# Designing a minibinder against bacterial ribonuclease P protein

A phenylalanine on a helix, with lysines and arginines nearby, marks this site on the protein component of bacterial ribonuclease P. The binder has 71 residues and faces the site with two helices joined by a loop. Nothing here is measured: all structures and effects on binding are a model's predictions.

Target sequence: MKETYGPRERIRNKRDFLILFKEGKRYKDKYFNLIYLPNNLDFSRMAVIVSKKVGNAVARNKMKRWVRDLFRRNKEHLKHDLDILIIIKEEIQETSWKILRDNYLRAVKSIGKEQS

Starting binder: MSKKEKALKILKKAIKIVEAHFDMFKELEKDYKTNKGFTIKKLLEAIKDIIAVLEAQLQHVKWEAKELKNQ

Modelled complex:
Amino acid sequence: MKETYGPRERIRNKRDFLILFKEGKRYKDKYFNLIYLPNNLDFSRMAVIVSKKVGNAVARNKMKRWVRDLFRRNKEHLKHDLDILIIIKEEIQETSWKILRDNYLRAVKSIGKEQS
Amino acid sequence: MSKKEKALKILKKAIKIVEAHFDMFKELEKDYKTNKGFTIKKLLEAIKDIIAVLEAQLQHVKWEAKELKNQ
């Protein structure tokens, strides 16, 4: 499976967000919430939103980059193609990559098990 | 692009964000009134999540305005 996050893999449309908000399933974690819904595409799409609580703009942009990396590398854990909105709600300290990775992996494996 | 033009672009971005979220709330209201399967729990969750996205997007616009002011 290709490790990409190109323009077509981004959720941008107001209508797609609204459908996700109304009908999406939630996975709640201490550091983030995932809202997800099967799509009718050949691939998963993702958007990441980072709360101001996470830190300054540098920290928030770093968090977005980390989440995009995790999405690219872990698509195989999702058995059906999904629209996924990731809301980072808590500060994760500079040394917290492992925490984000481990919690993200647990989330997508749980979602993938649910899809079976 | 001049500083004046950049400032106007930031203002227009804020307007588009507010308009898009207003439209989403209006559609949410309509759907709740007409869709039998749309529960109170789902409505309240959608409201909370739309607000979270709106706050994050407006905070980014606020940061852009501060950065331009400091140039």

Each design makes one or two swaps in the reference, meaning the best binder so far, and is compared with it. The starting binder is the first reference.

## The rim of the site

What does shortening an acid on the binder's second helix, E45D, do?

Result: Predicted binding is about the same. Either acid only grazes target R26 and K28, so there seems little to lose. Binder K41 also comes near the like-charged target K28.

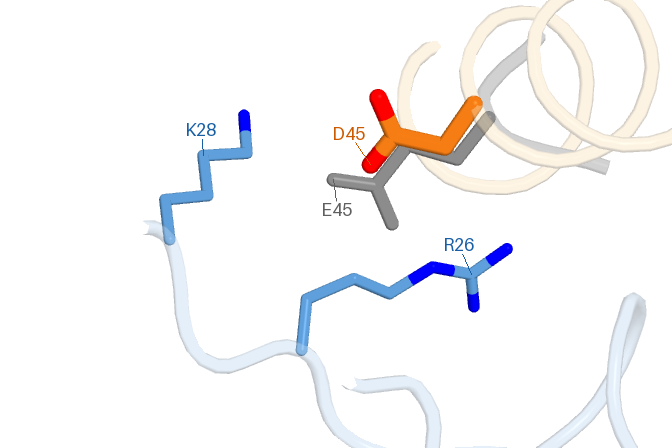
E45D beside target R26 and K28, with the old side chain gray, the new one orange and target residues blue. Here and below, any dashes link polar atoms that lie close in one sampled model; a bond that most other predictions lack is treated as absent in the text.

What about A52F/Q59D, farther along that helix?

Result: The pair is predicted to leave binding much as it is. Binder A52 brushes target I49, whereas the phenylalanine lies against target S51, I87 and K89. Binder position 59 meets target K52 either way. Added contact does not guarantee a better design.

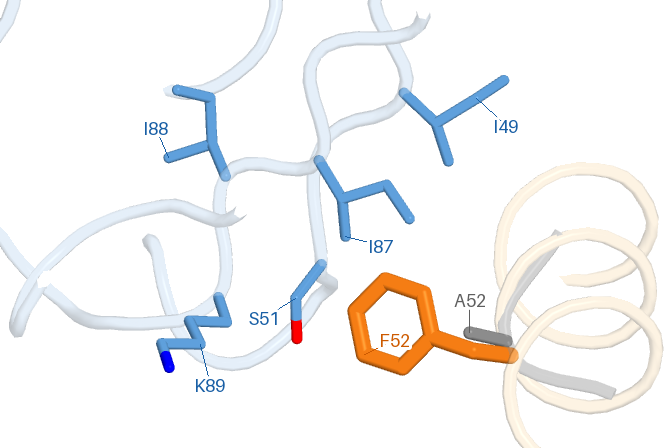
A52F with target I49, S51, I87 and K89.

Does A20Q, on the binder's first helix, make a difference?

Result: Hardly any change in binding is predicted. Glutamine rests against target K14, which alanine scarcely reaches, but it brings no opposite charge to the lysine.

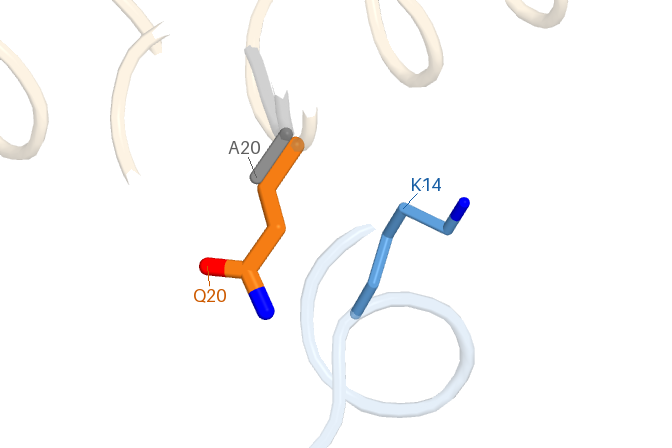
A20Q next to target K14.

How does K42R/A46V fare on the second helix?

Result: Modelled binding holds level. The arginine hydrogen-bonds to the backbone of target K22 but sits near the positive target R26. Valine keeps alanine's contact with target F21 and adds K22. Gains and repulsion may cancel.

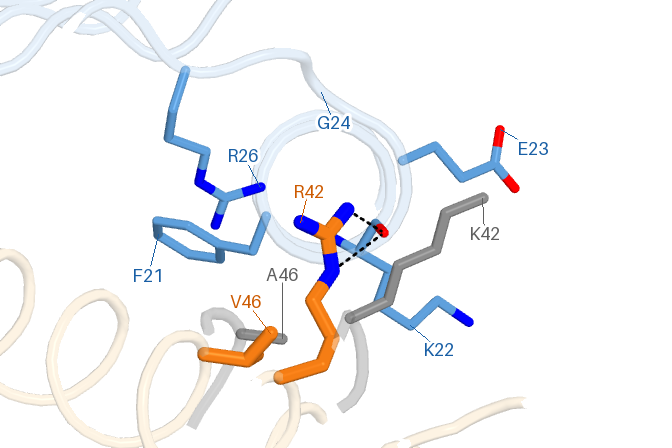
K42R/A46V with target F21, K22 and R26.

## Acids facing the target's helix and strands

What happens with D49W, midway along the second helix?

Result: This swap is predicted to diminish binding. Binder D49 lies against target F21 and I35 and forms a salt bridge with target R26. With tryptophan, the binder cannot be placed reliably, perhaps because of the lost charge, the added bulk or both.

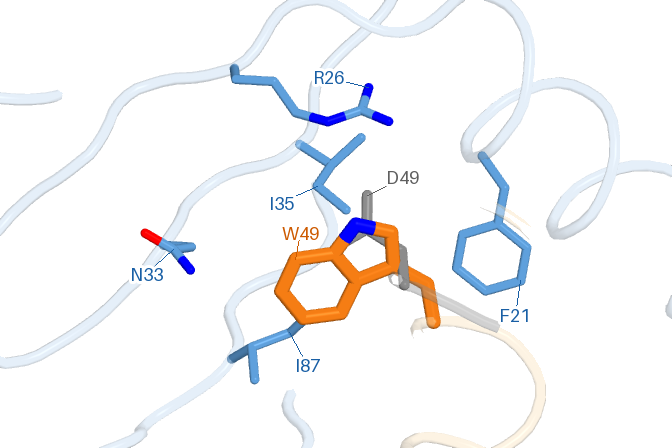
D49W among target F21, R26, I35 and I87.

And E27I, on the first helix?

Result: Binding is expected to stay about the same. Both side chains touch target L18. Glutamate's carbon stem may already supply what nonpolar contact this leucine can use.

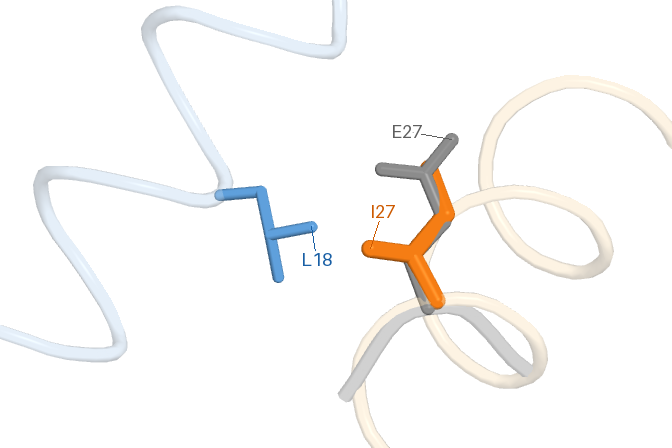
E27I against target L18.

How does a branched, nonpolar side chain do in D49I?

Result: It is predicted to diminish binding, and no dependable bound arrangement emerges. Isoleucine is much smaller than tryptophan, so their shared loss of the salt bridge to target R26 is a likelier cause than bulk alone.

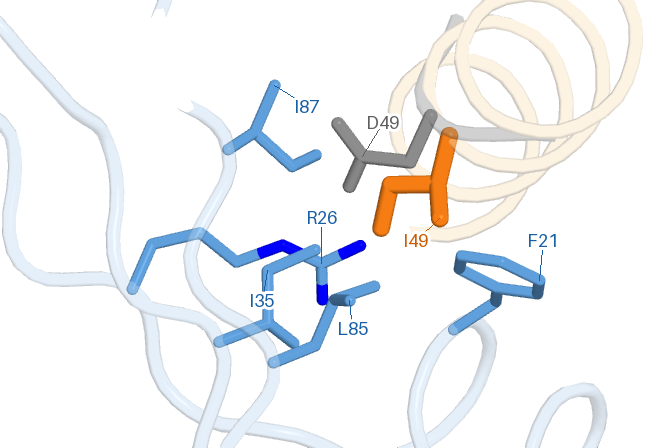
D49I laid onto the reference's pose, with target F21, R26, I35, L85 and I87.

What follows from D31A, late in the first helix?

Result: Diminished binding is predicted. Binder D31 both touches target K22 and pairs with its charge. Alanine cannot form that salt bridge, which may be why the binder's placement becomes uncertain.

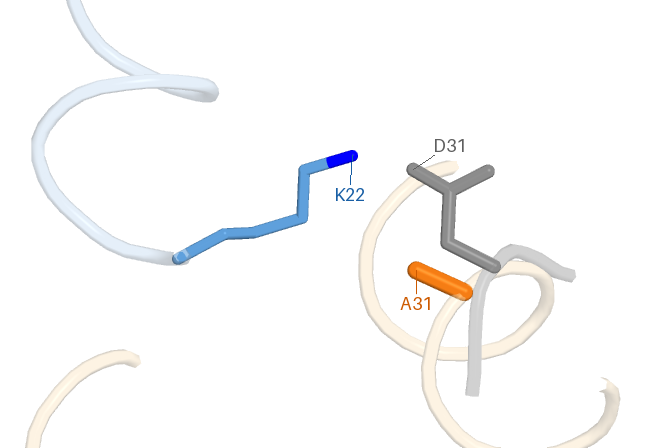
D31A beside target K22.

What do two conservative swaps, D23E/D31N, do together?

Result: They are predicted to diminish binding, leaving the complex poorly defined. In the reference, binder D23 bridges to target K14 and binder D31 to target K22. Glutamate lengthens one acid, while asparagine neutralizes the other. Lost charge at position 31 would fit D31A too, but this design cannot separate the two swaps.

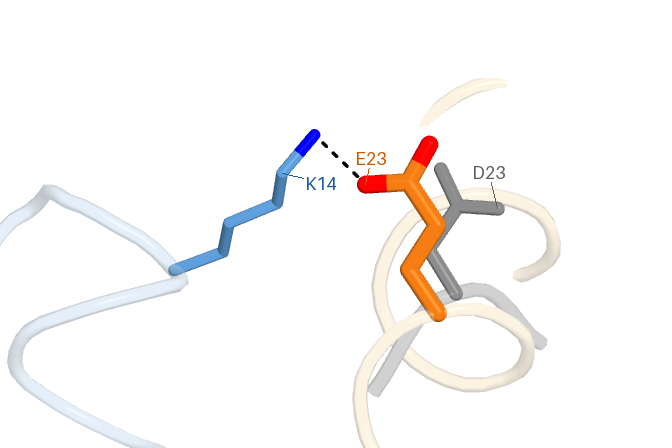
D23E beside target K14.

## Around target F21 and K22

What does M24Y do on the first helix?

Result: The swap is predicted to boost binding, and this design replaces the starting binder as the reference. Methionine touches target K14, L18 and F21; tyrosine keeps these and also reaches target F17. Its broad ring probably fills this partly aromatic face of the target helix more completely.

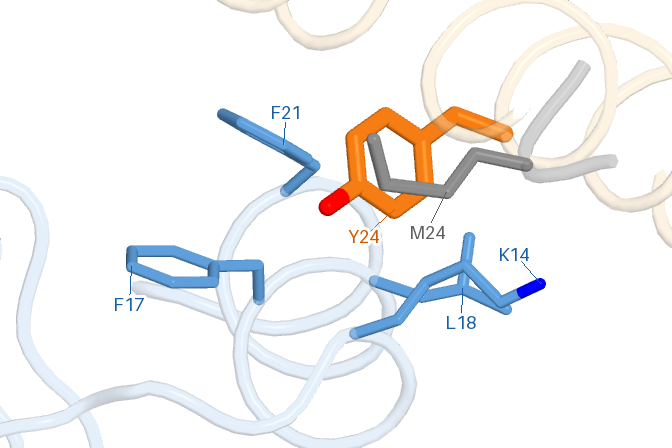
M24Y with target K14, F17, L18 and F21.

With binder Y24 carried forward, what is the effect of L28A?

Result: Predicted binding is greatly diminished. Binder L28 leans on target K22, whose long carbon chain suits a nonpolar neighbor. The alanine design has no clear docking position, suggesting that a methyl group is too small to supply that support.

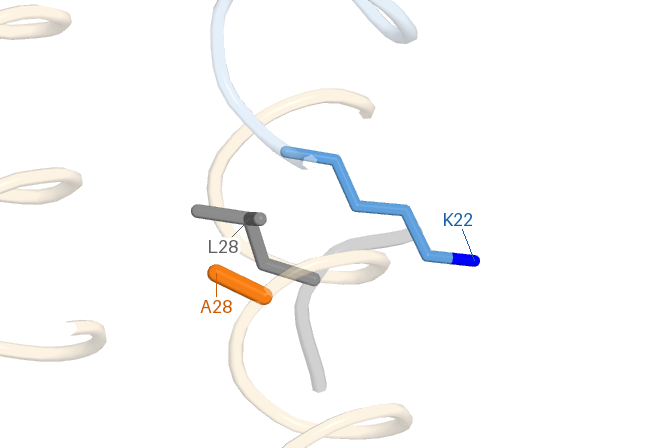
L28A next to target K22.

How does the second helix respond to I50P?

Result: The swap is predicted to diminish binding sharply. Binder I50 sits against target F21, and with proline no trustworthy complex appears. Proline lacks the backbone hydrogen that a helix needs, so it may disturb the fold as well as the contact.

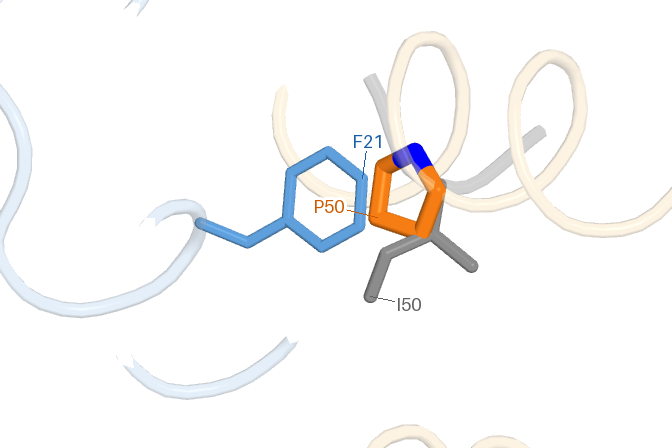
I50P against target F21.

What comes of V53M, one turn along?

Result: Computed binding barely moves. Valine touches target F21 and I49, and methionine adds target F17. Reaching F17 is evidently not enough in itself, and the contacts do not explain why. Valine stays.

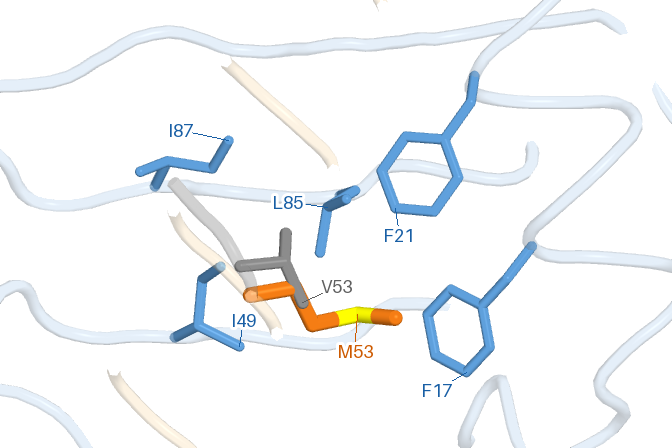
V53M among target F17, F21, I49, L85 and I87.

What if the loop and second helix change together, in F38Q/I50Y?

Result: The pair is predicted to diminish binding severely, with no settled placement on the target. In the reference, binder F38 lies on target K22 and binder I50 on target F21. Glutamine removes a nonpolar ring and tyrosine may crowd F21, so either could be responsible.

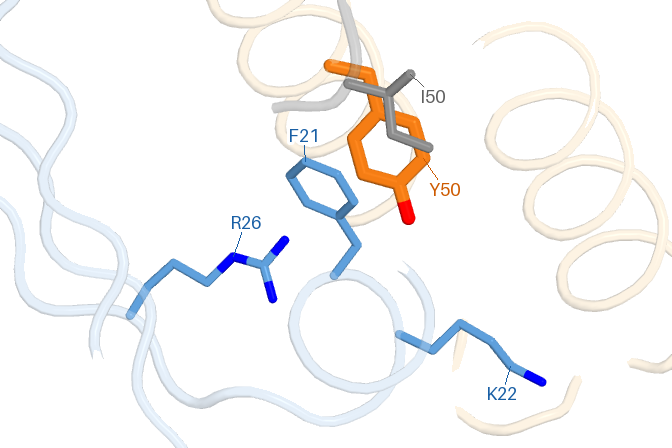
I50Y with target F21, K22 and R26.

What does Y24D do, near target K14?

Result: It is predicted to diminish binding greatly. The tyrosine spans target K14, F17, L18 and F21, while the aspartate design cannot be positioned with confidence. Despite the lysine, this patch is mostly nonpolar, which would explain why tyrosine ranks above methionine and far above a short acid.

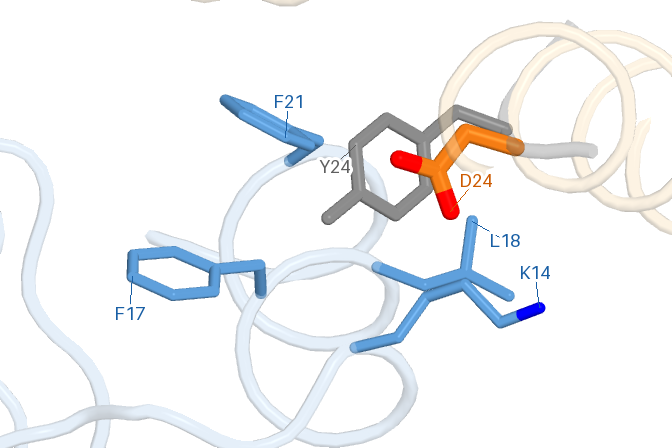
Y24D laid onto the reference's pose, with target K14, F17, L18 and F21.

How does F38Q fare alone?

Result: Predicted binding is again much diminished, and the docking is uncertain. The ring of binder F38 may cover the stem of target K22, brace the binder's loop, or both. This swap is enough to account for the F38Q/I50Y outcome, leaving the effect of I50Y unknown.

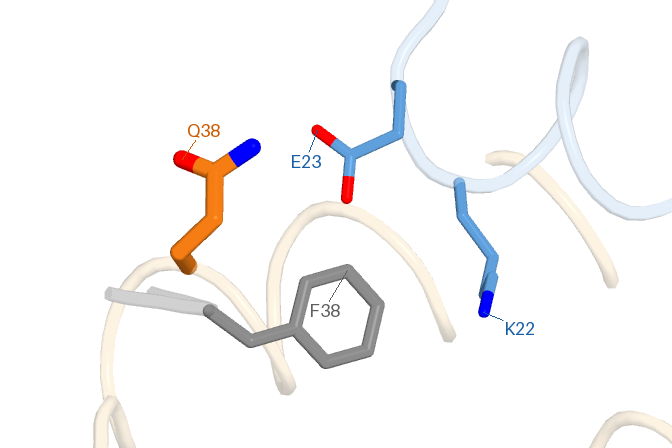
F38Q laid onto the reference's pose, with target K22 and E23.

What about reversing a charge with D49R?

Result: The reversal is predicted to diminish binding steeply, and it yields no reliable complex. Arginine would put a positive charge beside target R26, where aspartate forms a salt bridge. The neutral swaps here cost less, albeit in the earlier reference, which fits repulsion adding to lost attraction.

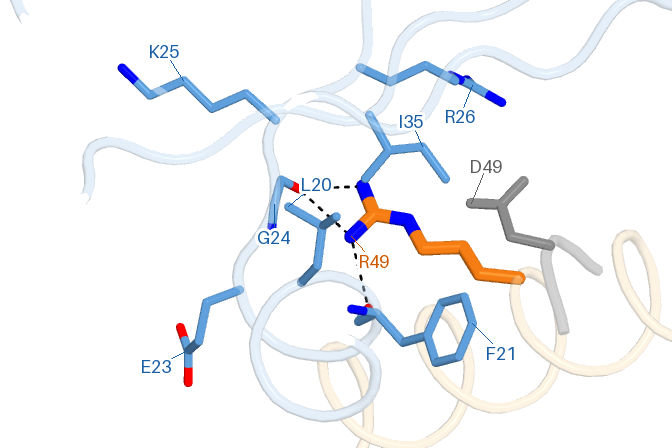
D49R with target F21, K25, R26 and I35.

## The ends of the site, at target K14 and A57

What happens with A20D/H60D, one swap on each helix?

Result: Together they are predicted to boost binding greatly, and both enter the reference. Binder position 20 touches target K14 before and after. Binder H60 has no consistent partner, whereas its aspartate replacement forms salt bridges with target R60 and K64. Target R60 also gains a hydrogen bond with the backbone of binder A56 and a contact with binder Q59. The new bridges are a plausible cause, but neither swap is tested alone.

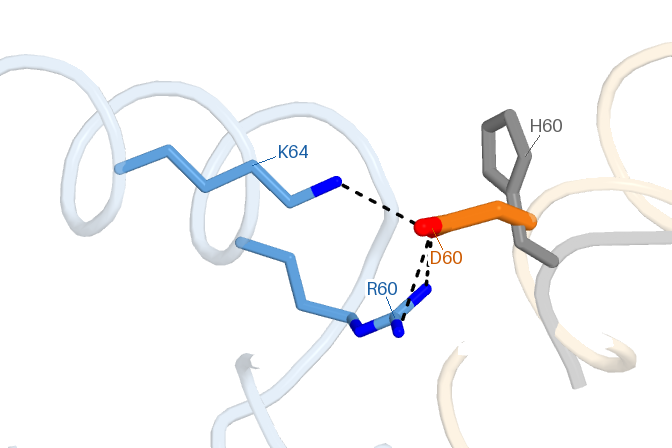
Binder swap H60D with target R60 and K64.

What does W63D do, late in the second helix?

Result: A boost in binding is predicted, and the swap is kept. Aspartate preserves tryptophan's contact with target A57 and adds a salt bridge to target R60. Elsewhere, binder D23 settles against target K14, binder D49 loses a contact with target I87, and the hydrogen bond between binder A56 and target R60 disappears. On this basic patch, charge seems worth more than a large ring.

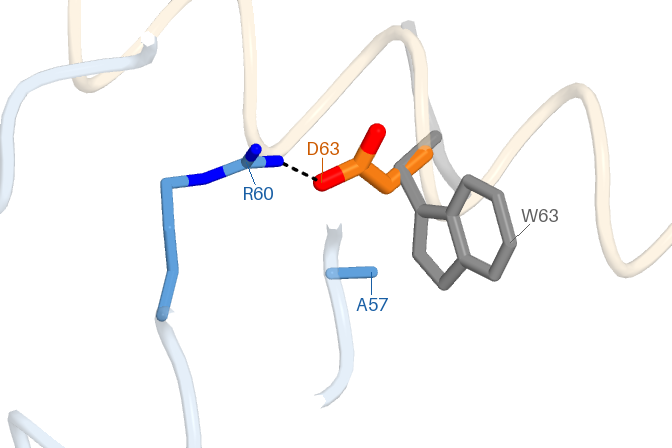
W63D with target A57 and R60.

## The interface as a whole

The best design is A20D/M24Y/H60D/W63D, a combination predicted to boost binding greatly over the starting binder.

Its sequence: MSKKEKALKILKKAIKIVEDHFDYFKELEKDYKTNKGFTIKKLLEAIKDIIAVLEAQLQDVKDEAKELKNQ

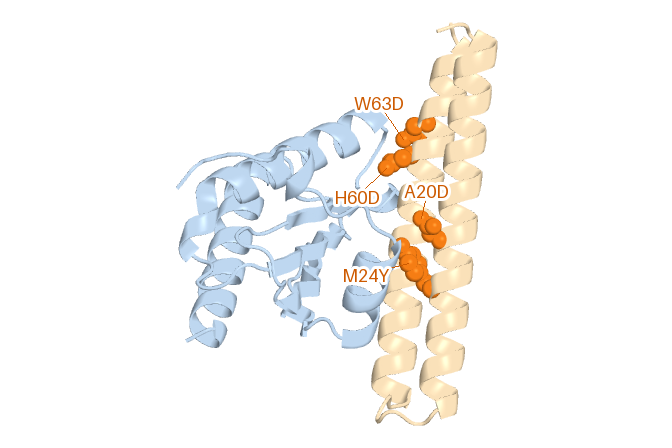
The final complex, with the target pale blue, the binder pale orange and the side chains of A20D/M24Y/H60D/W63D as orange spheres.

The predictions favor a nonpolar center around target F21. Binder position 24 does best with tyrosine among the residues tried, supported by isoleucine at 50 and valine or methionine at 53. Binder L28 and F38 are also worth keeping. They touch target K22 in earlier references, though they are not among the final design's steady contacts, so part of their role may be to hold the binder in shape.

Around that center, the predictions favor acids that reach the target's basic side chains. In the final complex, binder D23, D31, E45, D49, D60 and D63 pair with target K14, K22, K28, R26, K64 and R60, respectively. Single swaps support aspartate most directly at binder positions 31, 49 and 63.

Larger side chains at the rim bring little predicted benefit. The changes to avoid in the binder are removing the charge at 31 or 49, reversing it at 49, placing an acid at 24, trimming L28, making F38 polar and putting proline into the helix at 50.